The target is a bacterial GCN5-related N-acetyltransferase.

Target sequence: MQVTLDAITVDNYEAVCDLDVSEAQQDFVAGNTWSLVQAAFHPGYQTRAIQADGELVGFFMWVPETPQRISIWRFMVDQRWQGRGIGRRALELALAQIRDTPGLAEIEICYNPHNPVAGAFYGSFGFVETGMDDDGEDMLAVLPVTPPK

Starting binder sequence: MKVIKIYLASLGITKDNIKAERVEGTVYIDEDGNPFVDEDELKKLKPRIYVQIFETEDNIYLLEYRVKDGKIKVKRYKFKKGSRFEFLKIKE

Predicted starting complex, target first:
């Protein structure tokens, strides 16, 4: 199964908005529509469609919080496509693109600590949990980036 | 019934790109404190995706509307203020 990260376009954005996680997961994550609205108002936000063998299956958004930190604010695979290794491959591709950012020192992600797979999944990429956010709802995790020489 | 100021965006297409446009709107709060919209007014909307965001004292609500084929699908999300899902505030 070939996974790619592609642009959000006039031809695919409605389908991106229609992608869903399970009802149980919906209490933990906003829908993709809000991320697309945020990106439309913030030129530095990066959005990607996740495709598997040409099928739209997921979505990424990451934001430049500081010149040294990019935070992944949205990463989802549609529930119909979960459990197939798509998420792992998509995150590998996203991290490769993010690491190309000049001066970057770290990549941050947040996730609900009650999401049943998230901690082990991100830990396998080298993300290290740094604690809960200020409201105590999300776990924060950071992947250090070695600056290019 | 309590009316709260909201930020409304319509996600759609202009000329060459995906664009969000600010749209003014009103959200009504029922006796139980839940947000609602008049279904008949929603049926008059163009077939597009709309987002409404509003705040209460403790929470931020996000309402997504999909208007298609005379039908409306509504998704509602509720976040504590200060979460990483904080809303874009659209300036007037």
């Amino acid at each position: 199964m070939q996974v790619t990260l592609d642009a959000i376009t006039v031809d695919n954005y409605e389908a991106v908005c229609d992608l869903d996680v399970s009802e149980a997961q919906q209490d933990f994550v906003a829908g993709n529509t809000w991320s697309l609205v945020q990106a439309a108002f913030h030129p530095g936000y990066q959005t990607r469609a996740i495709q598997a063998d040409g099928e739209l299956v997921g979505f990424f958004m990451w934001v430049p919080e500081t010149p040294q930190r990019i935070s992944i604010w949205r990463f989802m695979v549609d529930q119909r496509w979960q459990g197939r290794g798509i998420g792992r491959r998509a995150l590998e591709l996203a991290l490769a693109q993010i690491r190309d950012t000049p001066g970057l020192a770290e990549i941050e992600i947040c996730y609900n600590p009650h999401n049943p797979v998230a901690g082990a999944f991100y830990g396998s990429f080298g993300f290290v949990e740094t604690g809960m956010d200020d409201d105590g709802e999300d776990m924060l995790a950071v992947l250090p980036v070695t600056p290019p020489k | 019934m309590k009316v709260i100021k909201i930020y409304l965006a319509s996600l759609g297409i202009t000329k060459d790109n995906i664009k969000a446009e600010r749209v003014e709107g009103t959200v009504y709060i029922d006796e139980d404190g839940n947000p609602f919209v008049d279904e008949d007014e929603l049926k008059k909307l163009k077939p597009r995706i709309y987002v409404q965001i509003f705040e209460t004292e403790d929470n931020i609500y996000l309402l997504e509307y999909r208007v298609k084929d005379g039908k409306i699908k509504v998704k509602r999300y509720k976040f504590k203020k200060g979460s990483r899902f904080e809303f874009l505030k659209i300036k007037e």

Every structure and every effect on binding described here comes from computation, with nothing measured at the bench.

We begin with four mutations in the binder: proline in place of Ile53, arginine in place of both Tyr77 and Ser83, and leucine in place of Phe85. Predicted binding is stronger. The starting binder cannot be placed reliably on the target, but this mutant can. Pro53 rests against the target's Trp34, while Leu85 makes only glancing contacts. Arg77 forms a salt bridge with the target's Asp20, and Arg83 with its Glu65. Matching these acidic residues plausibly helps, though we cannot apportion the credit. This mutant becomes the parent sequence, our basis for comparison.

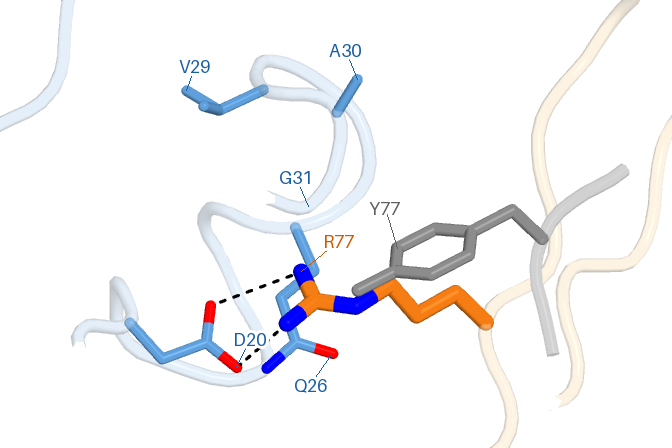
Arginine in place of Tyr77 near the target's Asp20 and Gly31, with the old side chain gray, the new one orange and target residues blue. Throughout, dashed lines are the polar contacts of just the one model drawn; the discussion ignores those that don't recur across predictions.

Next comes tyrosine in place of Lys78, and predicted affinity is essentially unchanged. The lysine only grazes the target's Asp27, and the tyrosine grazes Gln26 and Asp27. Neither charge nor ring seems to find much to do here, so we keep the parent sequence.

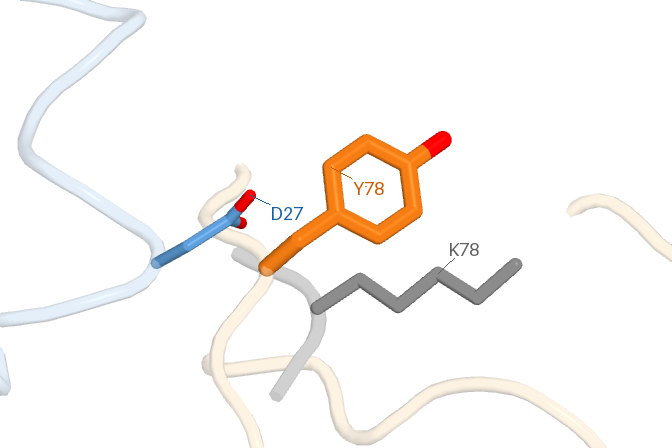
Tyrosine in place of Lys78, beside the target's Asp27.

With glycine in place of Asn17, predicted binding again holds steady. Either loop residue just brushes the target's Val10, which suggests that the asparagine side chain contributes little. The binder's Leu88 loses contact with the target's Val37 and Phe41, at no evident cost. The glycine is not kept.

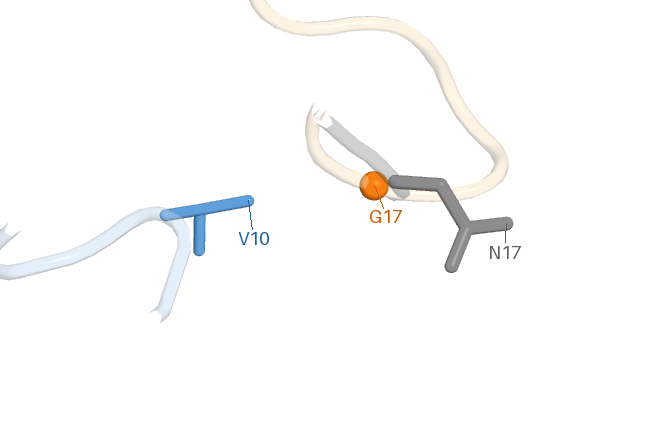
Glycine in place of Asn17, beside the target's Val10.

Now take leucine in place of Asp16, tyrosine in place of Val51, histidine in place of Arg66 and tryptophan in place of Arg84. The set is expected to hurt badly, leaving no dependable binding geometry, and we drop it. In the parent sequence, Val51 lies against the target's Thr33 and Trp34, and Arg66 pairs with its Asp18. Arg84 hydrogen-bonds to the target's Gln38, Ser71 and Arg74 and lies along Trp73 and Cys110. Bulky rings may fit poorly at these sites, but no one mutation can be blamed.

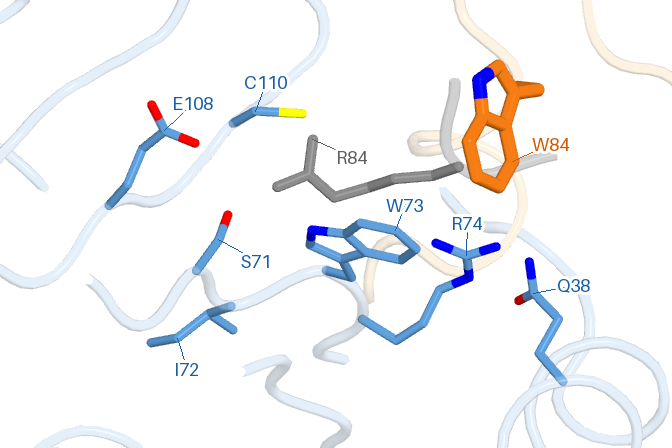
Tryptophan in place of Arg84, overlaid on the parent's pose near the target's Gln38, Ser71, Trp73 and Arg74.

The next mutant has asparagine in place of Leu11, histidine in place of Ile49, tyrosine in place of Lys68 and methionine in place of Leu88. There is no appreciable predicted change. Asn11 trades the target's Leu36 and Val37 for Tyr13, His49 retains only Cys17, and Met88 leaves Val37 and Phe41. Position 68 stays unengaged. The binder shifts, however, and its Val51 and Phe79 pick up the target's Val37 and Asp27, perhaps offsetting the losses. The parent sequence stands.

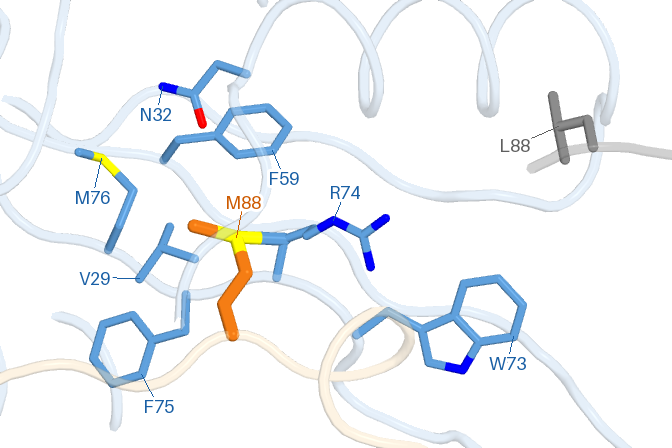
Methionine in place of Leu88 near the target's Trp73 and Arg74, with the old binder overlaid on the new pose.

Lysine in place of Ile13, together with arginine in place of Lys81, is expected to enhance affinity. Lys13 packs against the target's Val10 and Tyr13 just as isoleucine does, since lysine has a long hydrocarbon stem. Position 81 still only skims the target's Glu137. Elsewhere, the binder's Phe79 gains packing and its Phe87 and Leu88 lose some, so the contacts offer no clear explanation. Both mutations enter the parent sequence.

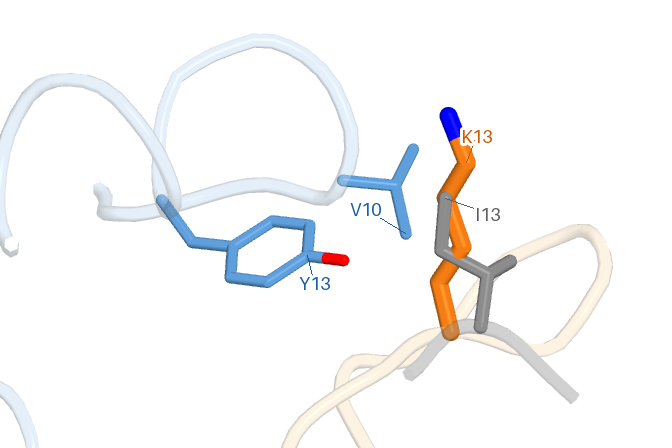
Lysine in place of Ile13, beside the target's Val10 and Tyr13.

Consider asparagine in place of Ala20, tyrosine in place of Val51, alanine in place of Glu64 and phenylalanine in place of Leu88. Predicted affinity decreases sharply, and the binder has no settled position. In the parent sequence, little Ala20 sits against the target's Val37 and Phe41, and Glu64 hydrogen-bonds to its Thr33, which an alanine side chain cannot do. Tyr51 also recurs from the earlier steep loss, making crowding there a reasonable suspicion. We keep none of these.

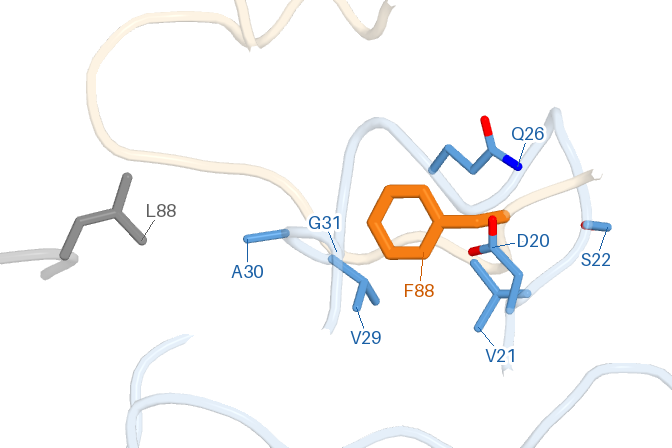
Phenylalanine in place of Leu88, overlaid on the parent's pose, with the target's Asp20, Gln26 and Val29 among the residues drawn.

Proline in place of Lys19 and glycine in place of Glu64 give a large predicted loss, again without a reliable pose. Lys19 hardly reaches the target's Ala40, but glycine gives up the hydrogen bond from Glu64 to the target's Thr33. Both positions also lie in strands, where proline and glycine tend to be destabilizing, so the binder's fold may suffer too. The pair is set aside.

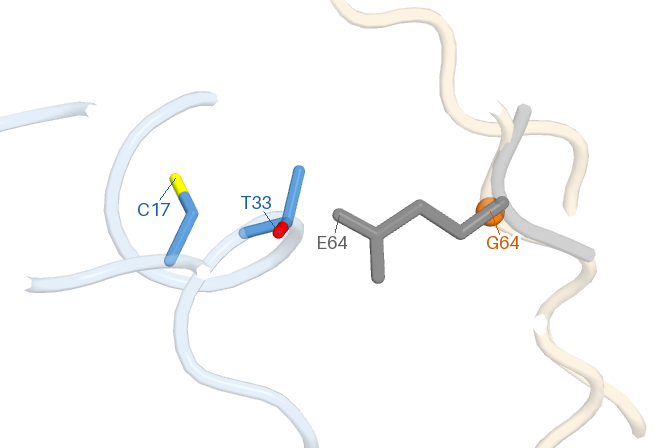
Glycine in place of Glu64, near the target's Cys17 and Thr33.

Here we have tyrosine in place of Lys13, histidine in place of Ile18, valine in place of Arg66 and phenylalanine in place of Leu88. Predicted binding is weaker, even though the new Tyr13 and Phe88 each touch more of the target. His18 abandons the target's Ile8, Thr9 and Tyr13 for Ala39, Ala40 and the backbone of Leu36. Val66 cannot form the salt bridge to the target's Asp18, and the binder's Phe79 comes away from Asp27. Those losses may outweigh the added aromatic packing, and we stay with the parent sequence.

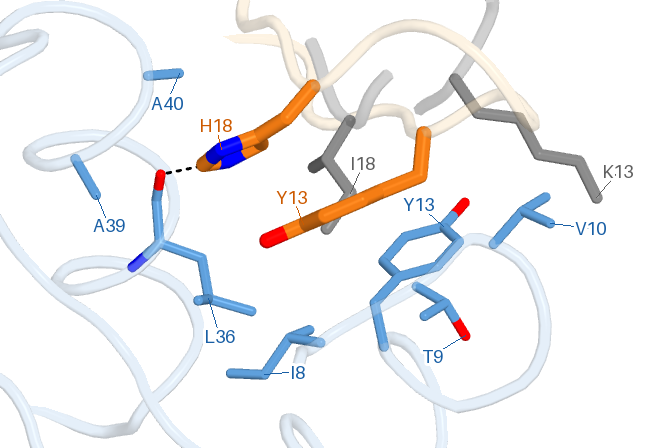
Histidine in place of Ile18 and tyrosine in place of Lys13, near the target's Ile8, Val10, Tyr13 and Leu36.

Lysine in place of Ala20, phenylalanine in place of Arg66 and threonine in place of Ile90 are expected to reduce affinity greatly. No convincing complex emerges, and the mutant is dropped. It puts a long, charged side chain where alanine meets the target's Val37 and Phe41, removes the charge opposite Asp18, and shortens a hydrophobic residue lying on Trp34. Any of these could contribute.

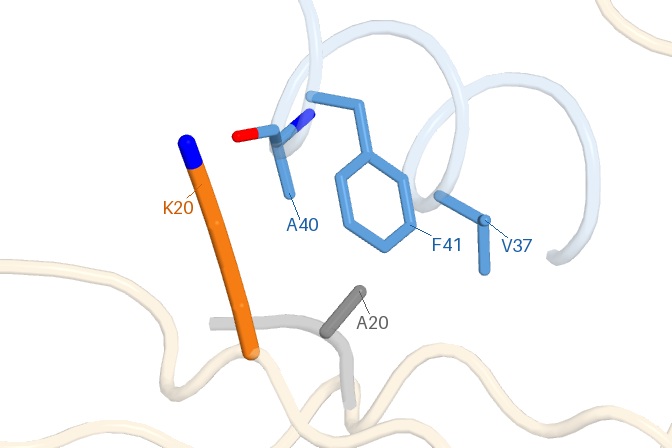
Lysine in place of Ala20, overlaid on the parent's pose near the target's Val37, Ala40 and Phe41.

Now for valine in place of Asn34, on its own. Predicted affinity increases substantially. Neither residue has a persistent contact with the target, and the only change noted at the interface is that the binder's Ile49 leaves the target's Glu14. Contacts therefore do not explain the result. Valine favors strands much more than asparagine does, so it may steady the binder's third strand. Val34 joins the parent sequence.

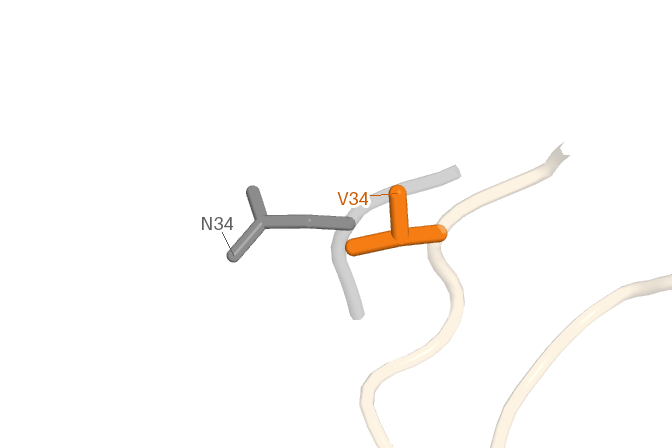
Valine in place of the binder's Asn34, with no target residue near enough to draw.

With isoleucine in place of Leu11, leucine in place of Lys15, glutamine in place of Arg83 and arginine in place of Lys89, predicted binding is about the same. Ile11 keeps the target's Leu36 and Val37 but loses Tyr13, and Leu15 is unengaged. Gln83 gives up the target's Phe28, while Arg89 reaches Trp73. The pose moves, letting the binder's Lys68 pair with the target's Glu14. Gains and losses appear to balance, and nothing is carried forward.

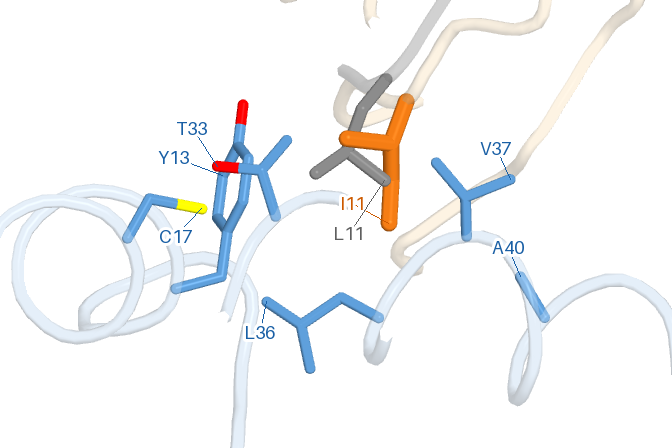
Isoleucine in place of Leu11, near the target's Tyr13, Leu36 and Val37.

Alanine in place of Val51 is expected to hurt. Valine covers the target's Thr33 and Trp34, whereas alanine reaches only Trp34, and the binder's Glu64 also loses its hydrogen bond to Thr33. Because this mutation stands alone, we can assign the effect to it. Together with the tyrosine mutants, it suggests a space that suits a medium-sized hydrophobic residue. Valine stays.

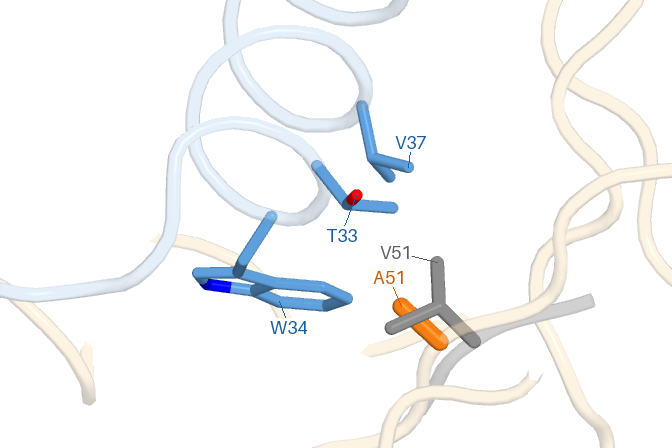
Alanine in place of Val51, near the target's Thr33, Trp34 and Val37.

Glutamate in place of Lys80, histidine in place of Arg84 and leucine in place of Phe87 bring a steep predicted loss. Leu87 gives up phenylalanine's packing against the target's Trp73, and the binder's Phe79 loses the target's Val29. Position 80 has no lasting contact either way, and Arg84, only lightly engaged in this parent sequence, gives way to a histidine with none. Removing positive charge near an acidic surface may matter, but the contacts only partly account for so large a drop. We discard the set.

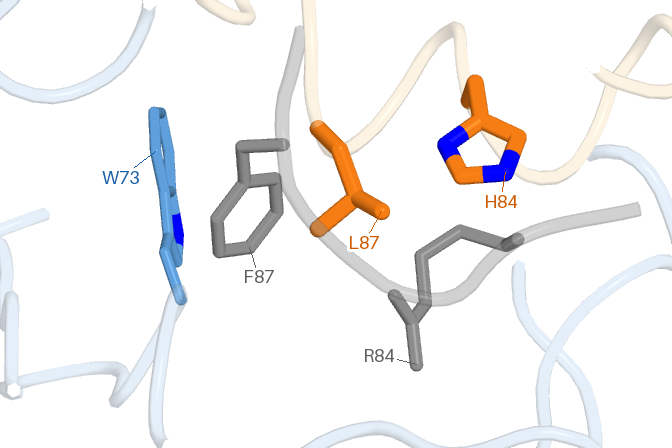
Histidine in place of Arg84 and leucine in place of Phe87 near the target's Trp73, with the old binder overlaid on the new pose.

Then we have glutamate in place of Ala20, threonine in place of Ile49, methionine in place of Arg83 and tyrosine in place of Phe87. Predicted binding is far weaker, with no trustworthy pose, so the parent sequence remains. The original residues all provide packing: Ile49 against the target's Cys17 and Thr33, Arg83 against Phe28, and Phe87 against Trp73. Once more, a larger polar residue at binder position 20 faces the target's hydrophobic Val37 and Phe41. That mismatch is a plausible cause, though it is never tested alone.

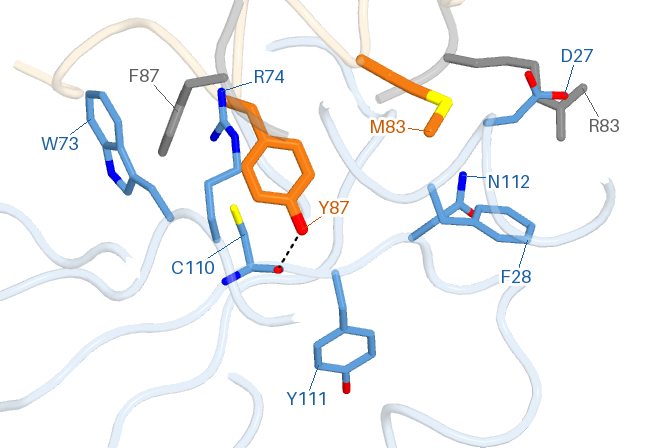
Methionine in place of Arg83 and tyrosine in place of Phe87, near the target's Phe28 and Trp73.

Asparagine in place of Phe79, with methionine in place of Ile90, is expected to reduce affinity. Phenylalanine spreads across the target's Asp27, Val29 and Ala30; asparagine keeps Ala30 and adds a hydrogen bond to the backbone of Gly31. Met90 loses an already faint contact, and the binder's Ile49 leaves the target's Thr33. The new hydrogen bond may not repay the loss of nonpolar surface. Neither mutation is retained.

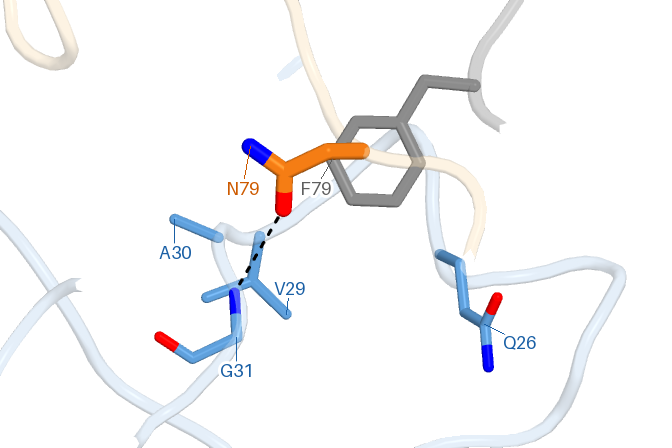
Asparagine in place of Phe79 near the target's Val29, Ala30 and Gly31, with the old binder overlaid on the new pose.

Lysine in place of Arg66, leucine in place of Phe79 and glutamate in place of Lys91 are expected to help. Yet each touches the target less. Lys66 stays positive but loses the salt bridge to the target's Asp18, Leu79 only skims the stretch from Gln26 to Ala30, and Glu91 loses a faint contact with His42. The benefit may arise nearby, where the binder's Lys80 now packs against the target's Asp27, and the backbone of Leu85 hydrogen-bonds to the target's Trp34 and Gln38. We adopt all three.

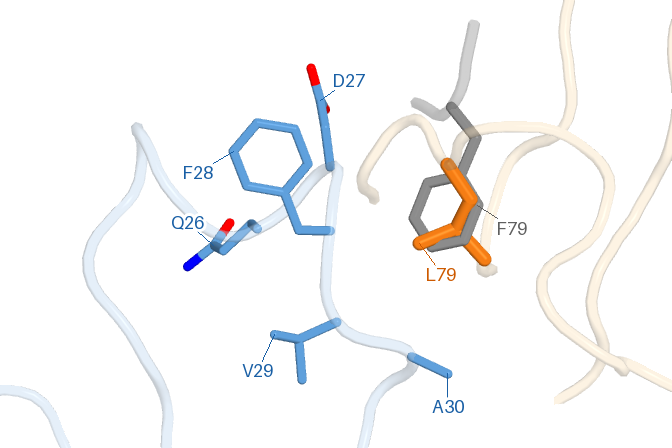
Leucine in place of Phe79, beside the target's Gln26, Asp27, Val29 and Ala30.

That mutant is the best overall, with a confidently modelled interface and far stronger predicted binding than the starting binder.

Final binder sequence: MKVIKIYLASLGKTKDNIKAERVEGTVYIDEDGVPFVDEDELKKLKPRIYVQPFETEDNIYLLEYKVKDGKIKVKRRKLKRGRRLEFLKIEE

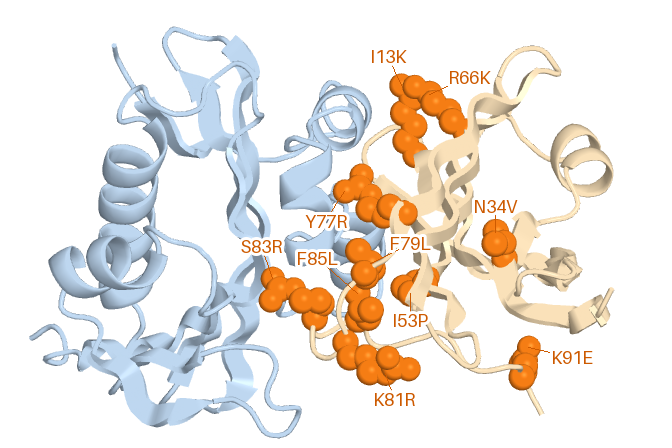
The whole final complex, with the target pale blue, the binder pale orange and side chains that differ from the start as orange spheres.

So what does this target want? The predictions favor hydrophobic cover for its helix running through Thr33, Trp34, Leu36 and Val37, and for nearby Phe41. The binder supplies this with Ala9, Leu11, Ala20, Ile49, Val51, Pro53, Leu62 and Leu88, while Lys13 and Ile18 pack around the target's Val10 and Tyr13. Size appears to matter, with a small residue favored at binder position 20 and a medium one at 51.

Around that packing, the models favor complementary polar groups. The binder's Lys75 and Arg77 pair with the target's Asp20, its Arg84 with Glu65 and Glu108, and its Glu64 hydrogen-bonds to Thr33. The binder's Glu86 adds hydrogen bonds to the target's Gln38 and Tyr45. Positive charge at binder position 66 and a nonpolar residue at 79 accompany the better predictions, even without close contact.

The predictions argue against shrinking the binder's Val51 and, less directly, against a large ring there, polar bulk at position 20, or replacing Glu64 or Arg84. Those latter warnings rest on combined mutations. The largest gain predicted from a single mutation comes from valine at binder position 34, away from the interface, so the scaffold deserves attention alongside the residues that touch the target.